Q: The target is a bacterial haloacid dehalogenase: MSASGPRCSARAEERIDMRFEGIIFDFDGVLVDSEFVGTAHLADVLTRLGHPITPEEAAARFMGLAGKDFLDAIADWRGAPVPEEFHALRAEEDARVLAEGIVAVTGAIDFIRSLPADLPKAIASSSSTRWITTHLDHLGLRSMFAPHIYSGREHVTRGKPAPDVYLHAAAAIGVDIGRTVIVEDSPVGVTGAVASGAEVVGLCAGTHCGVGHRERLSALGAHHIVGSFAELADWVGLNAALVKAR

The starting design is a 64-residue minibinder: GEYKIIELYYYDKDGNEYPDNEDVEYDYYIVAYFDFKEKEFKAKFFKDRKEFEDYVEELERLSQ

Computed backbone of the complex, before any changes:
Amino acid sequence: MSASGPRCSARAEERIDMRFEGIIFDFDGVLVDSEFVGTAHLADVLTRLGHPITPEEAAARFMGLAGKDFLDAIADWRGAPVPEEFHALRAEEDARVLAEGIVAVTGAIDFIRSLPADLPKAIASSSSTRWITTHLDHLGLRSMFAPHIYSGREHVTRGKPAPDVYLHAAAAIGVDIGRTVIVEDSPVGVTGAVASGAEVVGLCAGTHCGVGHRERLSALGAHHIVGSFAELADWVGLNAALVKAR
Amino acid sequence: GEYKIIELYYYDKDGNEYPDNEDVEYDYYIVAYFDFKEKEFKAKFFKDRKEFEDYVEELERLSQ
Repeated sequence: MSASGPRCSARAEERIDMRFEGIIFDFDGVLVDSEFVGTAHLADVLTRLGHPITPEEAAARFMGLAGKDFLDAIADWRGAPVPEEFHALRAEEDARVLAEGIVAVTGAIDFIRSLPADLPKAIASSSSTRWITTHLDHLGLRSMFAPHIYSGREHVTRGKPAPDVYLHAAAAIGVDIGRTVIVEDSPVGVTGAVASGAEVVGLCAGTHCGVGHRERLSALGAHHIVGSFAELADWVGLNAALVKAR
Repeated sequence: GEYKIIELYYYDKDGNEYPDNEDVEYDYYIVAYFDFKEKEFKAKFFKDRKEFEDYVEELERLSQ
């Protein structure tokens, strides 16, 4: 006896009139604010090594760099090779972050909870499933996605910017990639998402979206750019459809 | 237990991270863990795979 109120077409109420049949989310920078947190921890590590720097300066200098380019930039900035202790201190901070969690991107939790329960959805990320599931557990969101949590390191041969992880996720949740929306925040991710054939929304939320970021994502083929989950909800028609259906 | 292992890391010389592959010799290794006595996170850097594995094995034993 959980149902109450007048009974309209139950199928129509459960079937939201959305632009798509499924939605796939990148994780870092989309659901969790890991780029800013990672930059703040980098600043702390560099300061502890005797090279004072603010999170804002660390972001300006190092955000978006990876691998050798990242290490070279650190070494150039400090005027000496990156010491072995840098790697250990970074790992120490990463362990703390895994244990304590990362805050969600503003509006992400509410957006995910507003999606119809039967709408196919997944996570497709370059991060490990351990990283993704740990942070979903911290946010109370794991059950909203499991078992559809996919990693470019684990589930496919080619990671982003190849489209493989998105194609894998769409197949696993049973939707046509061409009727799927992908939400991405990074140039590498947008490139892969566009190559998959999905409709791609670039999310420019938070401090990692500096000058020119929107233009970069658009130039890489993102079909729409939003600055927040509120804008994303408006674009997909979610807020109006869900509020009126309830 | 005295410790809880949080994460194991495998890196090449350029700082690129890899999943563990026991058949591969990486350039360096890191174990990150929590020390319950001191109530702090710690990490230890290794260049030698065997030294790393021995240290991890001891941490696992002490995590009982």

A: Every structure and outcome here comes from a prediction, and no binding has been measured.

Q: Is the binder variant with E7D, D14Q and F41W a gain or a loss for binding?

A: A predicted loss, so the starting design remains the current lead. In it, binder E7 forms a salt bridge with target R130, D14 makes a backbone hydrogen bond with target K68, and F41 rests against target A95, R96 and A99. The variant cannot be placed reliably, and no one replacement can be blamed.

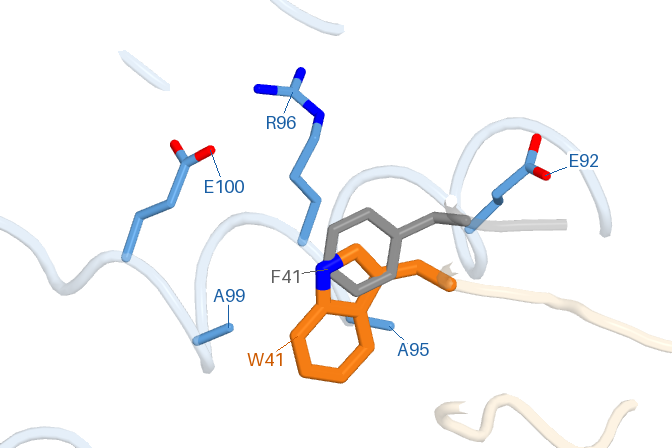
F41W near target A95, R96 and A99, with the old side chain gray, the new one orange and target residues blue. Throughout, dashed lines are the polar contacts of just the one model drawn; the text counts only contacts that most of the models share.

Q: Do I6M, E17Y and A43L together leave binding increased, decreased or unchanged?

A: Greatly decreased, by prediction. In the current lead, I6 touches target A95 and L98, E17 pairs with target R153, and A43 sits against target A88, A91 and E92. No clear binding arrangement remains. Losing the charge pair or crowding the target helix could each contribute.

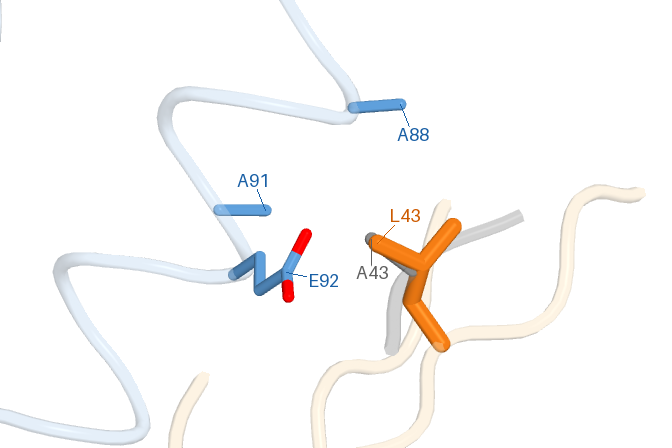
A43L beside target A88, A91 and E92.

Q: For D14A alone, which way does binding move?

A: Downward: predicted binding deteriorates. D14 lies in a binder loop against target K68, and with alanine the binder's placement becomes uncertain. Alanine has the backbone atoms for the same hydrogen bond, so aspartate's side chain probably matters too.

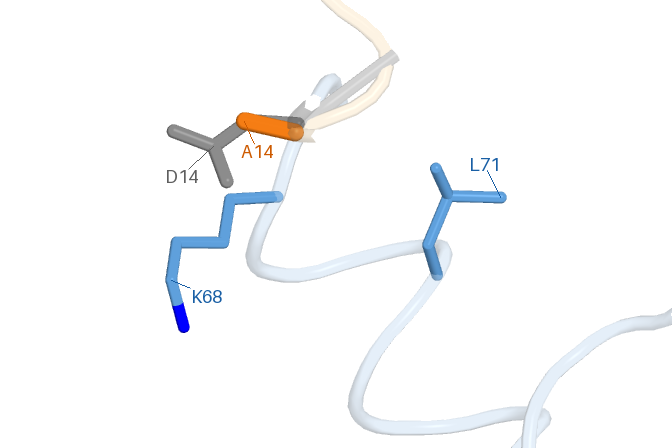
D14A beside target K68 and L71.

Q: Do I6E, F45N and K47R cost us anything in binding?

A: Yes, a great deal of predicted binding is lost. Binder F45 normally lies against target E84 and H87, while binder K47 forms a salt bridge with that glutamate. The variant has no dependable fit. Arginine keeps the positive charge, so making two hydrophobic contact residues polar is the likelier cause, though the effects are not separated.

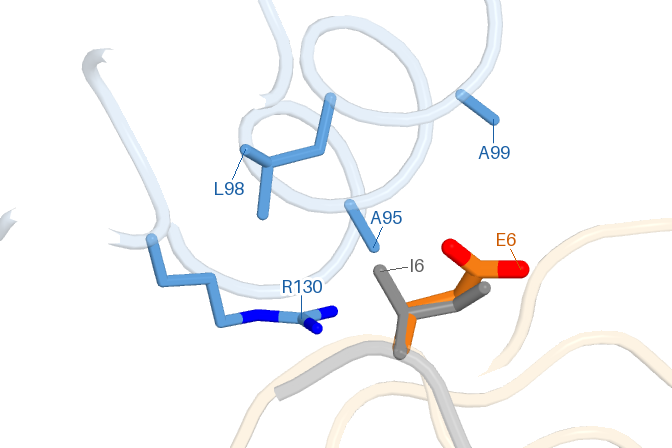
I6E near target A95, L98 and R130, with the variant laid onto the earlier design's pose.

Q: What would you expect from I6F?

A: Expect weaker binding. I6, on the binder's first strand, nestles against target A95 and L98 and hydrogen-bonds through its backbone to target R130. With phenylalanine the complex is poorly defined. Both residues are hydrophobic, which suggests that the ring's size or shape suits this spot less well.

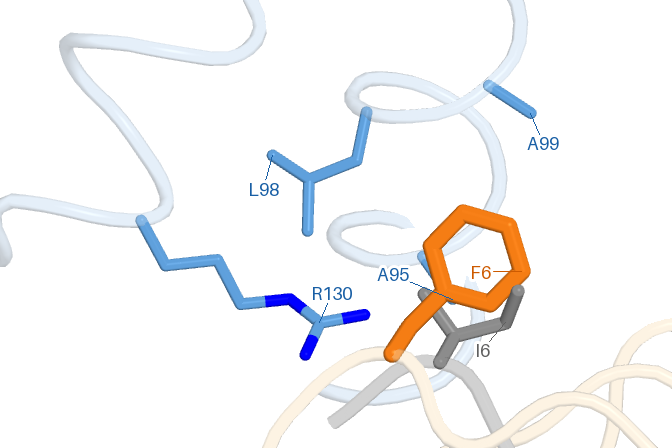
I6F beside target A95, L98 and R130.

Q: Is D14G a gain or a loss, in your view?

A: Seemingly a loss, going by the prediction. The binder no longer settles clearly on the target, leaving the contact with target K68 in doubt. Glycine removes a negative charge near that lysine and may also loosen the loop.

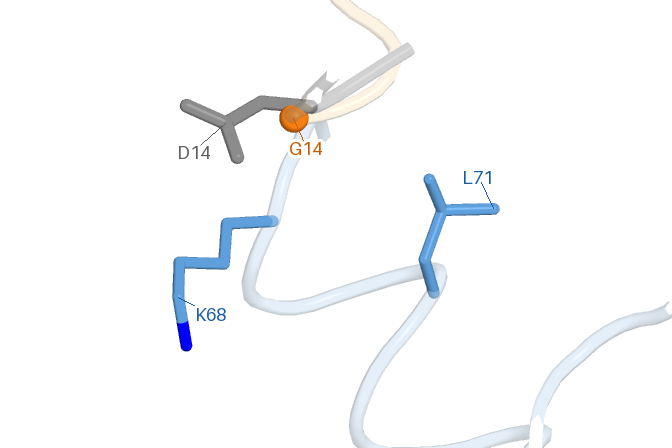
D14G near target K68 and L71.

Q: How would you classify the effect of E7N on binding?

A: Greatly increased in the prediction, and this variant becomes the current lead. E7, on the binder's first strand, touches target L98 and pairs with target R130, whereas N7 only grazes both. These contacts don't explain the gain, but they show that a modelled salt bridge is not always worth keeping.

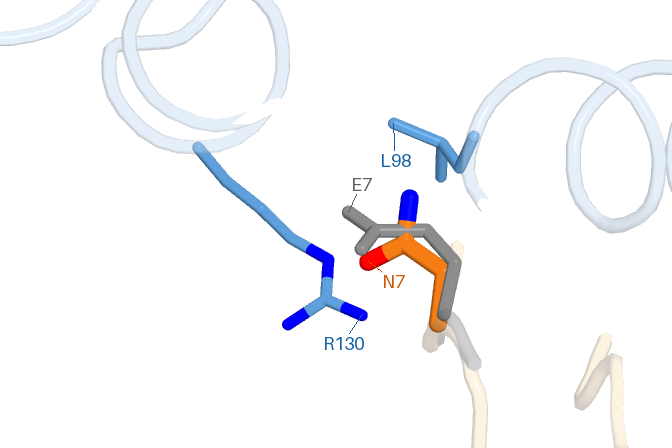
E7N beside target L98 and R130.

Q: With E2L added to that lead, what is the direction of any change?

A: Essentially no change is predicted. Binder position 2 is in a loop, where neither glutamate nor leucine keeps in contact with the target. The replacement is not carried forward.

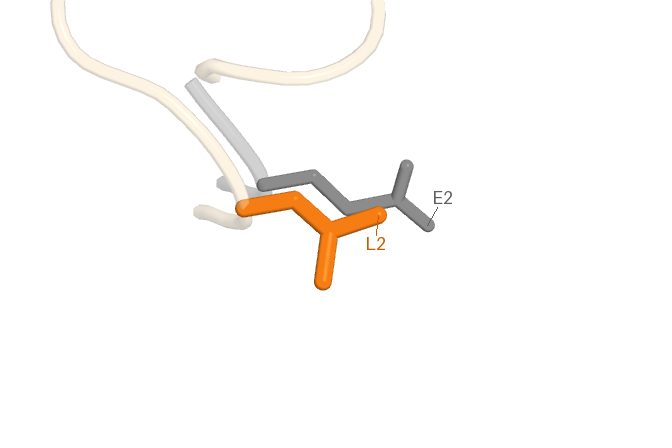
E2L, with no target residue close enough to be drawn.

Q: Does F45Q cost us anything?

A: Yes, predicted binding falls steeply. F45, on the binder's third strand, lays its ring against target E84 and H87, and the glutamine variant finds no convincing placement. Although those target residues are polar, their carbon chain and ring face probably suit a hydrophobic partner better than an amide.

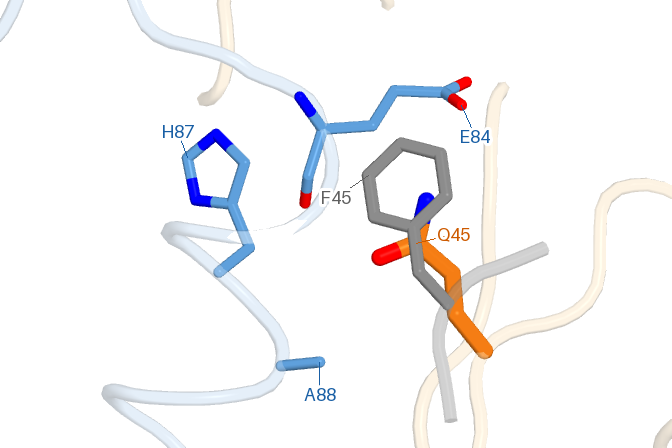
F45Q beside target E84, H87 and A88.

Q: What should we expect if D14Y is applied?

A: Expect weaker binding. Binder Y14 keeps both the backbone hydrogen bond and the close contact with target K68, so the contacts don't account for the decline. Since alanine and glycine also fare worse, aspartate may contribute through its charge or by shaping the loop.

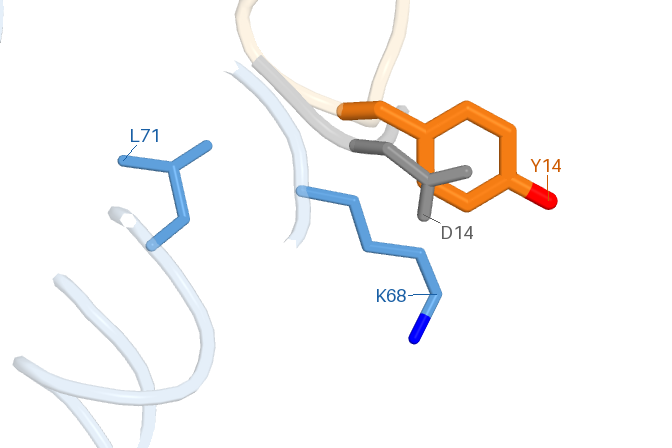
D14Y next to target K68 and L71.

Q: Would you call I30V a gain or a loss?

A: A large predicted loss. I30, on the binder's second strand, reaches target H87 and A91, while valine reaches only the alanine. The side chain is just one carbon smaller, but that carbon appears important for a snug fit against the target helix.

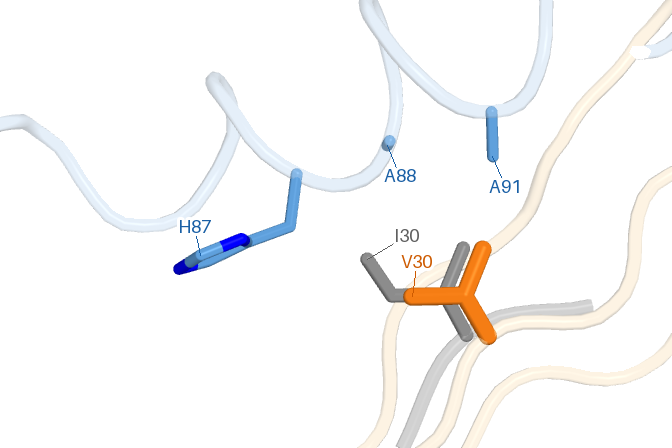
I30V beside target H87, A88 and A91.

Q: Classify Y9M, K13Y and D14N together: increased, decreased or unchanged?

A: Decreased, and by a wide predicted margin. In the current lead, Y9 leans on target A91, K13 just brushes target L71, and D14 meets target K68. The variant's position is too uncertain to assign new contacts. Losing the aspartate may contribute, but so may either of the other replacements.

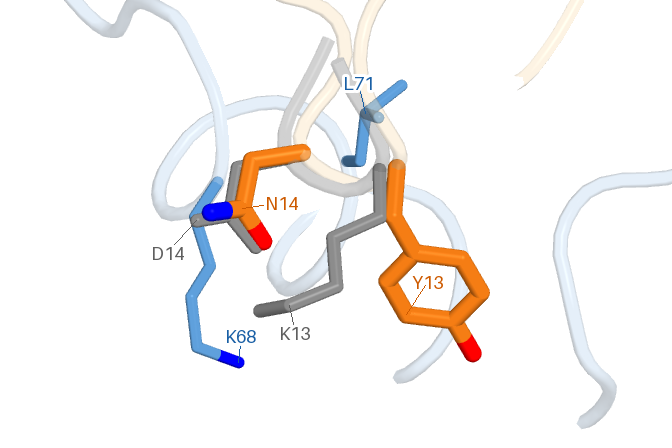
D14N and K13Y near target K68 and L71.

Q: In which direction do D14H, I30V and F41M take binding?

A: Sharply downward, as computed, with no trustworthy arrangement of the complex. The original binder residues touch target K68, H87 and A91, along with the patch around target A95. I30V is very costly alone, so this says little about histidine or methionine individually.

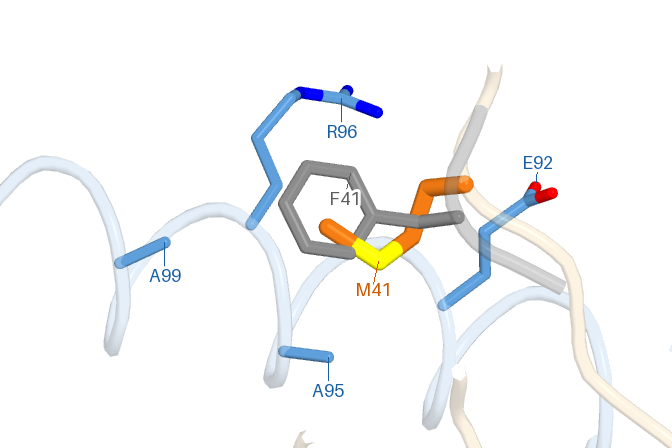
F41M beside target A95, R96 and A99.

Q: Is there any cost to F41Q?

A: Yes, a heavy one in predicted binding. On the binder's third strand, F41 covers target A95, R96 and A99, and with glutamine the binder has no well-defined seat. Two alanines and the carbon stretch of an arginine offer a largely nonpolar surface, which plausibly favors the ring.

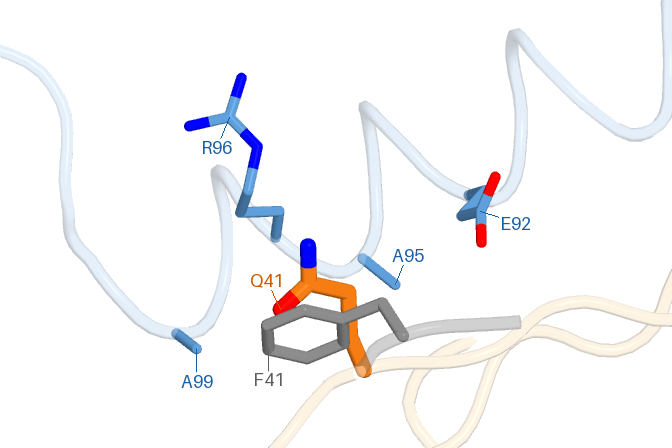
F41Q near target A95, R96 and A99.

Q: What would you expect from Y28N, A43K and F45Y?

A: Expect much weaker binding. In the current lead, Y28 rests against target H87 and hydrogen-bonds to it, A43 meets target A88 and A91, and F45 touches target E84 and H87. All face the same helix, and the variant's fit there is unresolved. A long, charged lysine may be hard to accommodate, though its effect is not isolated.

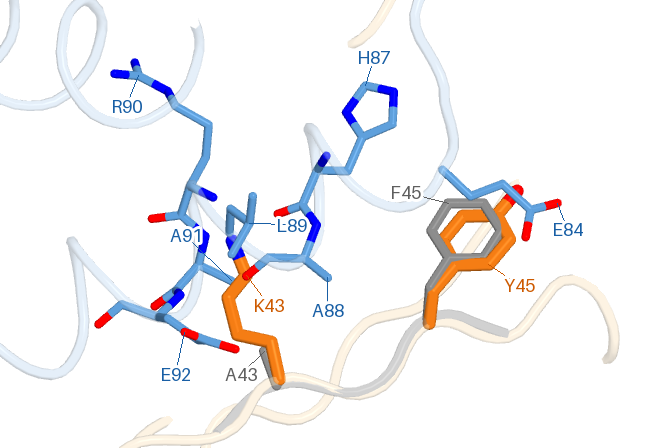
A43K and F45Y near target E84, H87, A88 and A91, with the variant laid onto the earlier design's pose.

Q: Is A43Y on its own a gain or a loss?

A: Seemingly a severe loss of predicted binding. Binder A43, on the third strand, sits close to target A88 and A91, and the tyrosine variant cannot be positioned with confidence. There is probably room for little more than a methyl group, consistent with the variants containing leucine or lysine here.

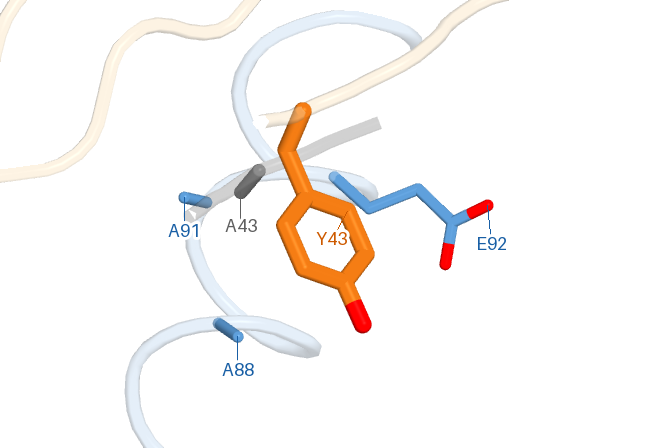
A43Y beside target A88, A91 and E92.

Q: With Y11L, V31P and F45L, is binding increased, decreased or unchanged?

A: Increased, according to the prediction, so all three join E7N in the current lead. Binder L11 touches target H87, where Y11 has no lasting contact. Binder L45 keeps the contact with target E84 but gives up the histidine, and neither valine nor proline at binder position 31 steadily engages the target.

Other contacts shift too. Binder Y28 moves its hydrogen bond from target H87 to E84 and now rests against that glutamate. Binder D14 gains contact with target G67 while losing its backbone hydrogen bond to target K68. The interface may be settling into a better fit, but no single replacement can take the credit.

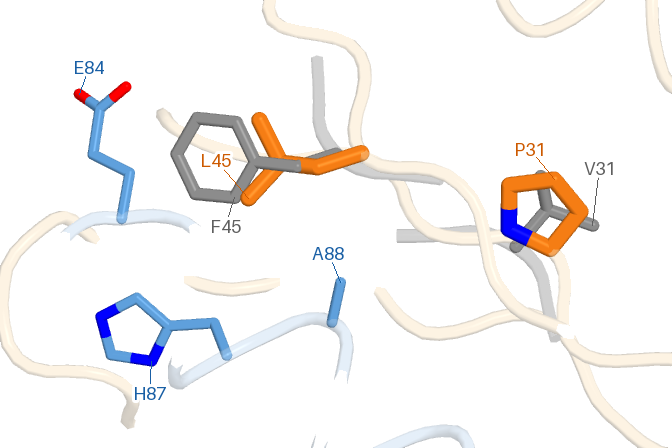
F45L and V31P, shown with target E84, H87 and A88.

Q: For K42E, which way does binding go?

A: Neither way: predicted binding is about the same, and the current lead keeps K42. Lysine and glutamate at this third-strand position both only skim target E92, probably too lightly for the charge reversal to matter.

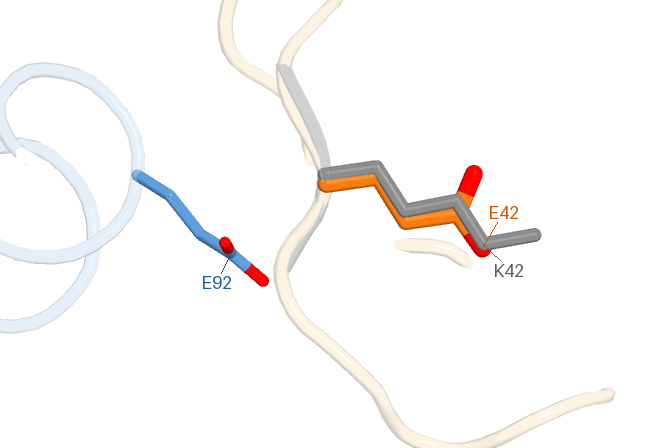
K42E near target E92.

Q: Which design is best overall?

A: The one carrying E7N, Y11L, V31P and F45L. Its interface is modelled with confidence, and its predicted binding is far better than that of the start.

Its sequence is: GEYKIINLYYLDKDGNEYPDNEDVEYDYYIPAYFDFKEKEFKAKLFKDRKEFEDYVEELERLSQ

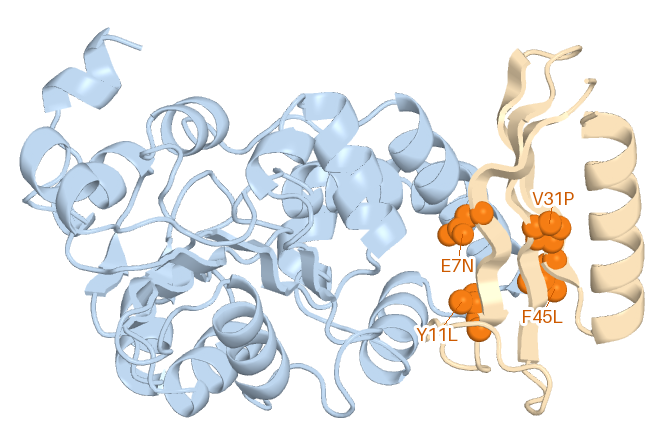
The whole final complex, with the target pale blue, the binder pale orange and the side chains that differ from the start as orange spheres.

Q: What does this target want from a binder?

A: The predictions favor strands that lay closely fitted hydrophobic side chains along the target's helical surface from E84 to A99. On the binder, that means isoleucine at 6 and 30, phenylalanine at 41, a small alanine at 43 and a nonpolar residue at 45. Leucine serves at 45 in combination with L11 and P31.

Around that core, the predictions prefer binder N7 to glutamate near target L98 and R130, and favor binder D14 beside target K68. The best design also keeps Y9 and Y28 against the helix, plus salt bridges from binder E17 to target R153 and binder K47 to target E84, though none of these is varied alone.

The predictions argue against adding bulk at binder position 43, putting phenylalanine at 6, trimming I30 to valine, placing a polar amide at 41 or 45, and giving up the aspartate at 14.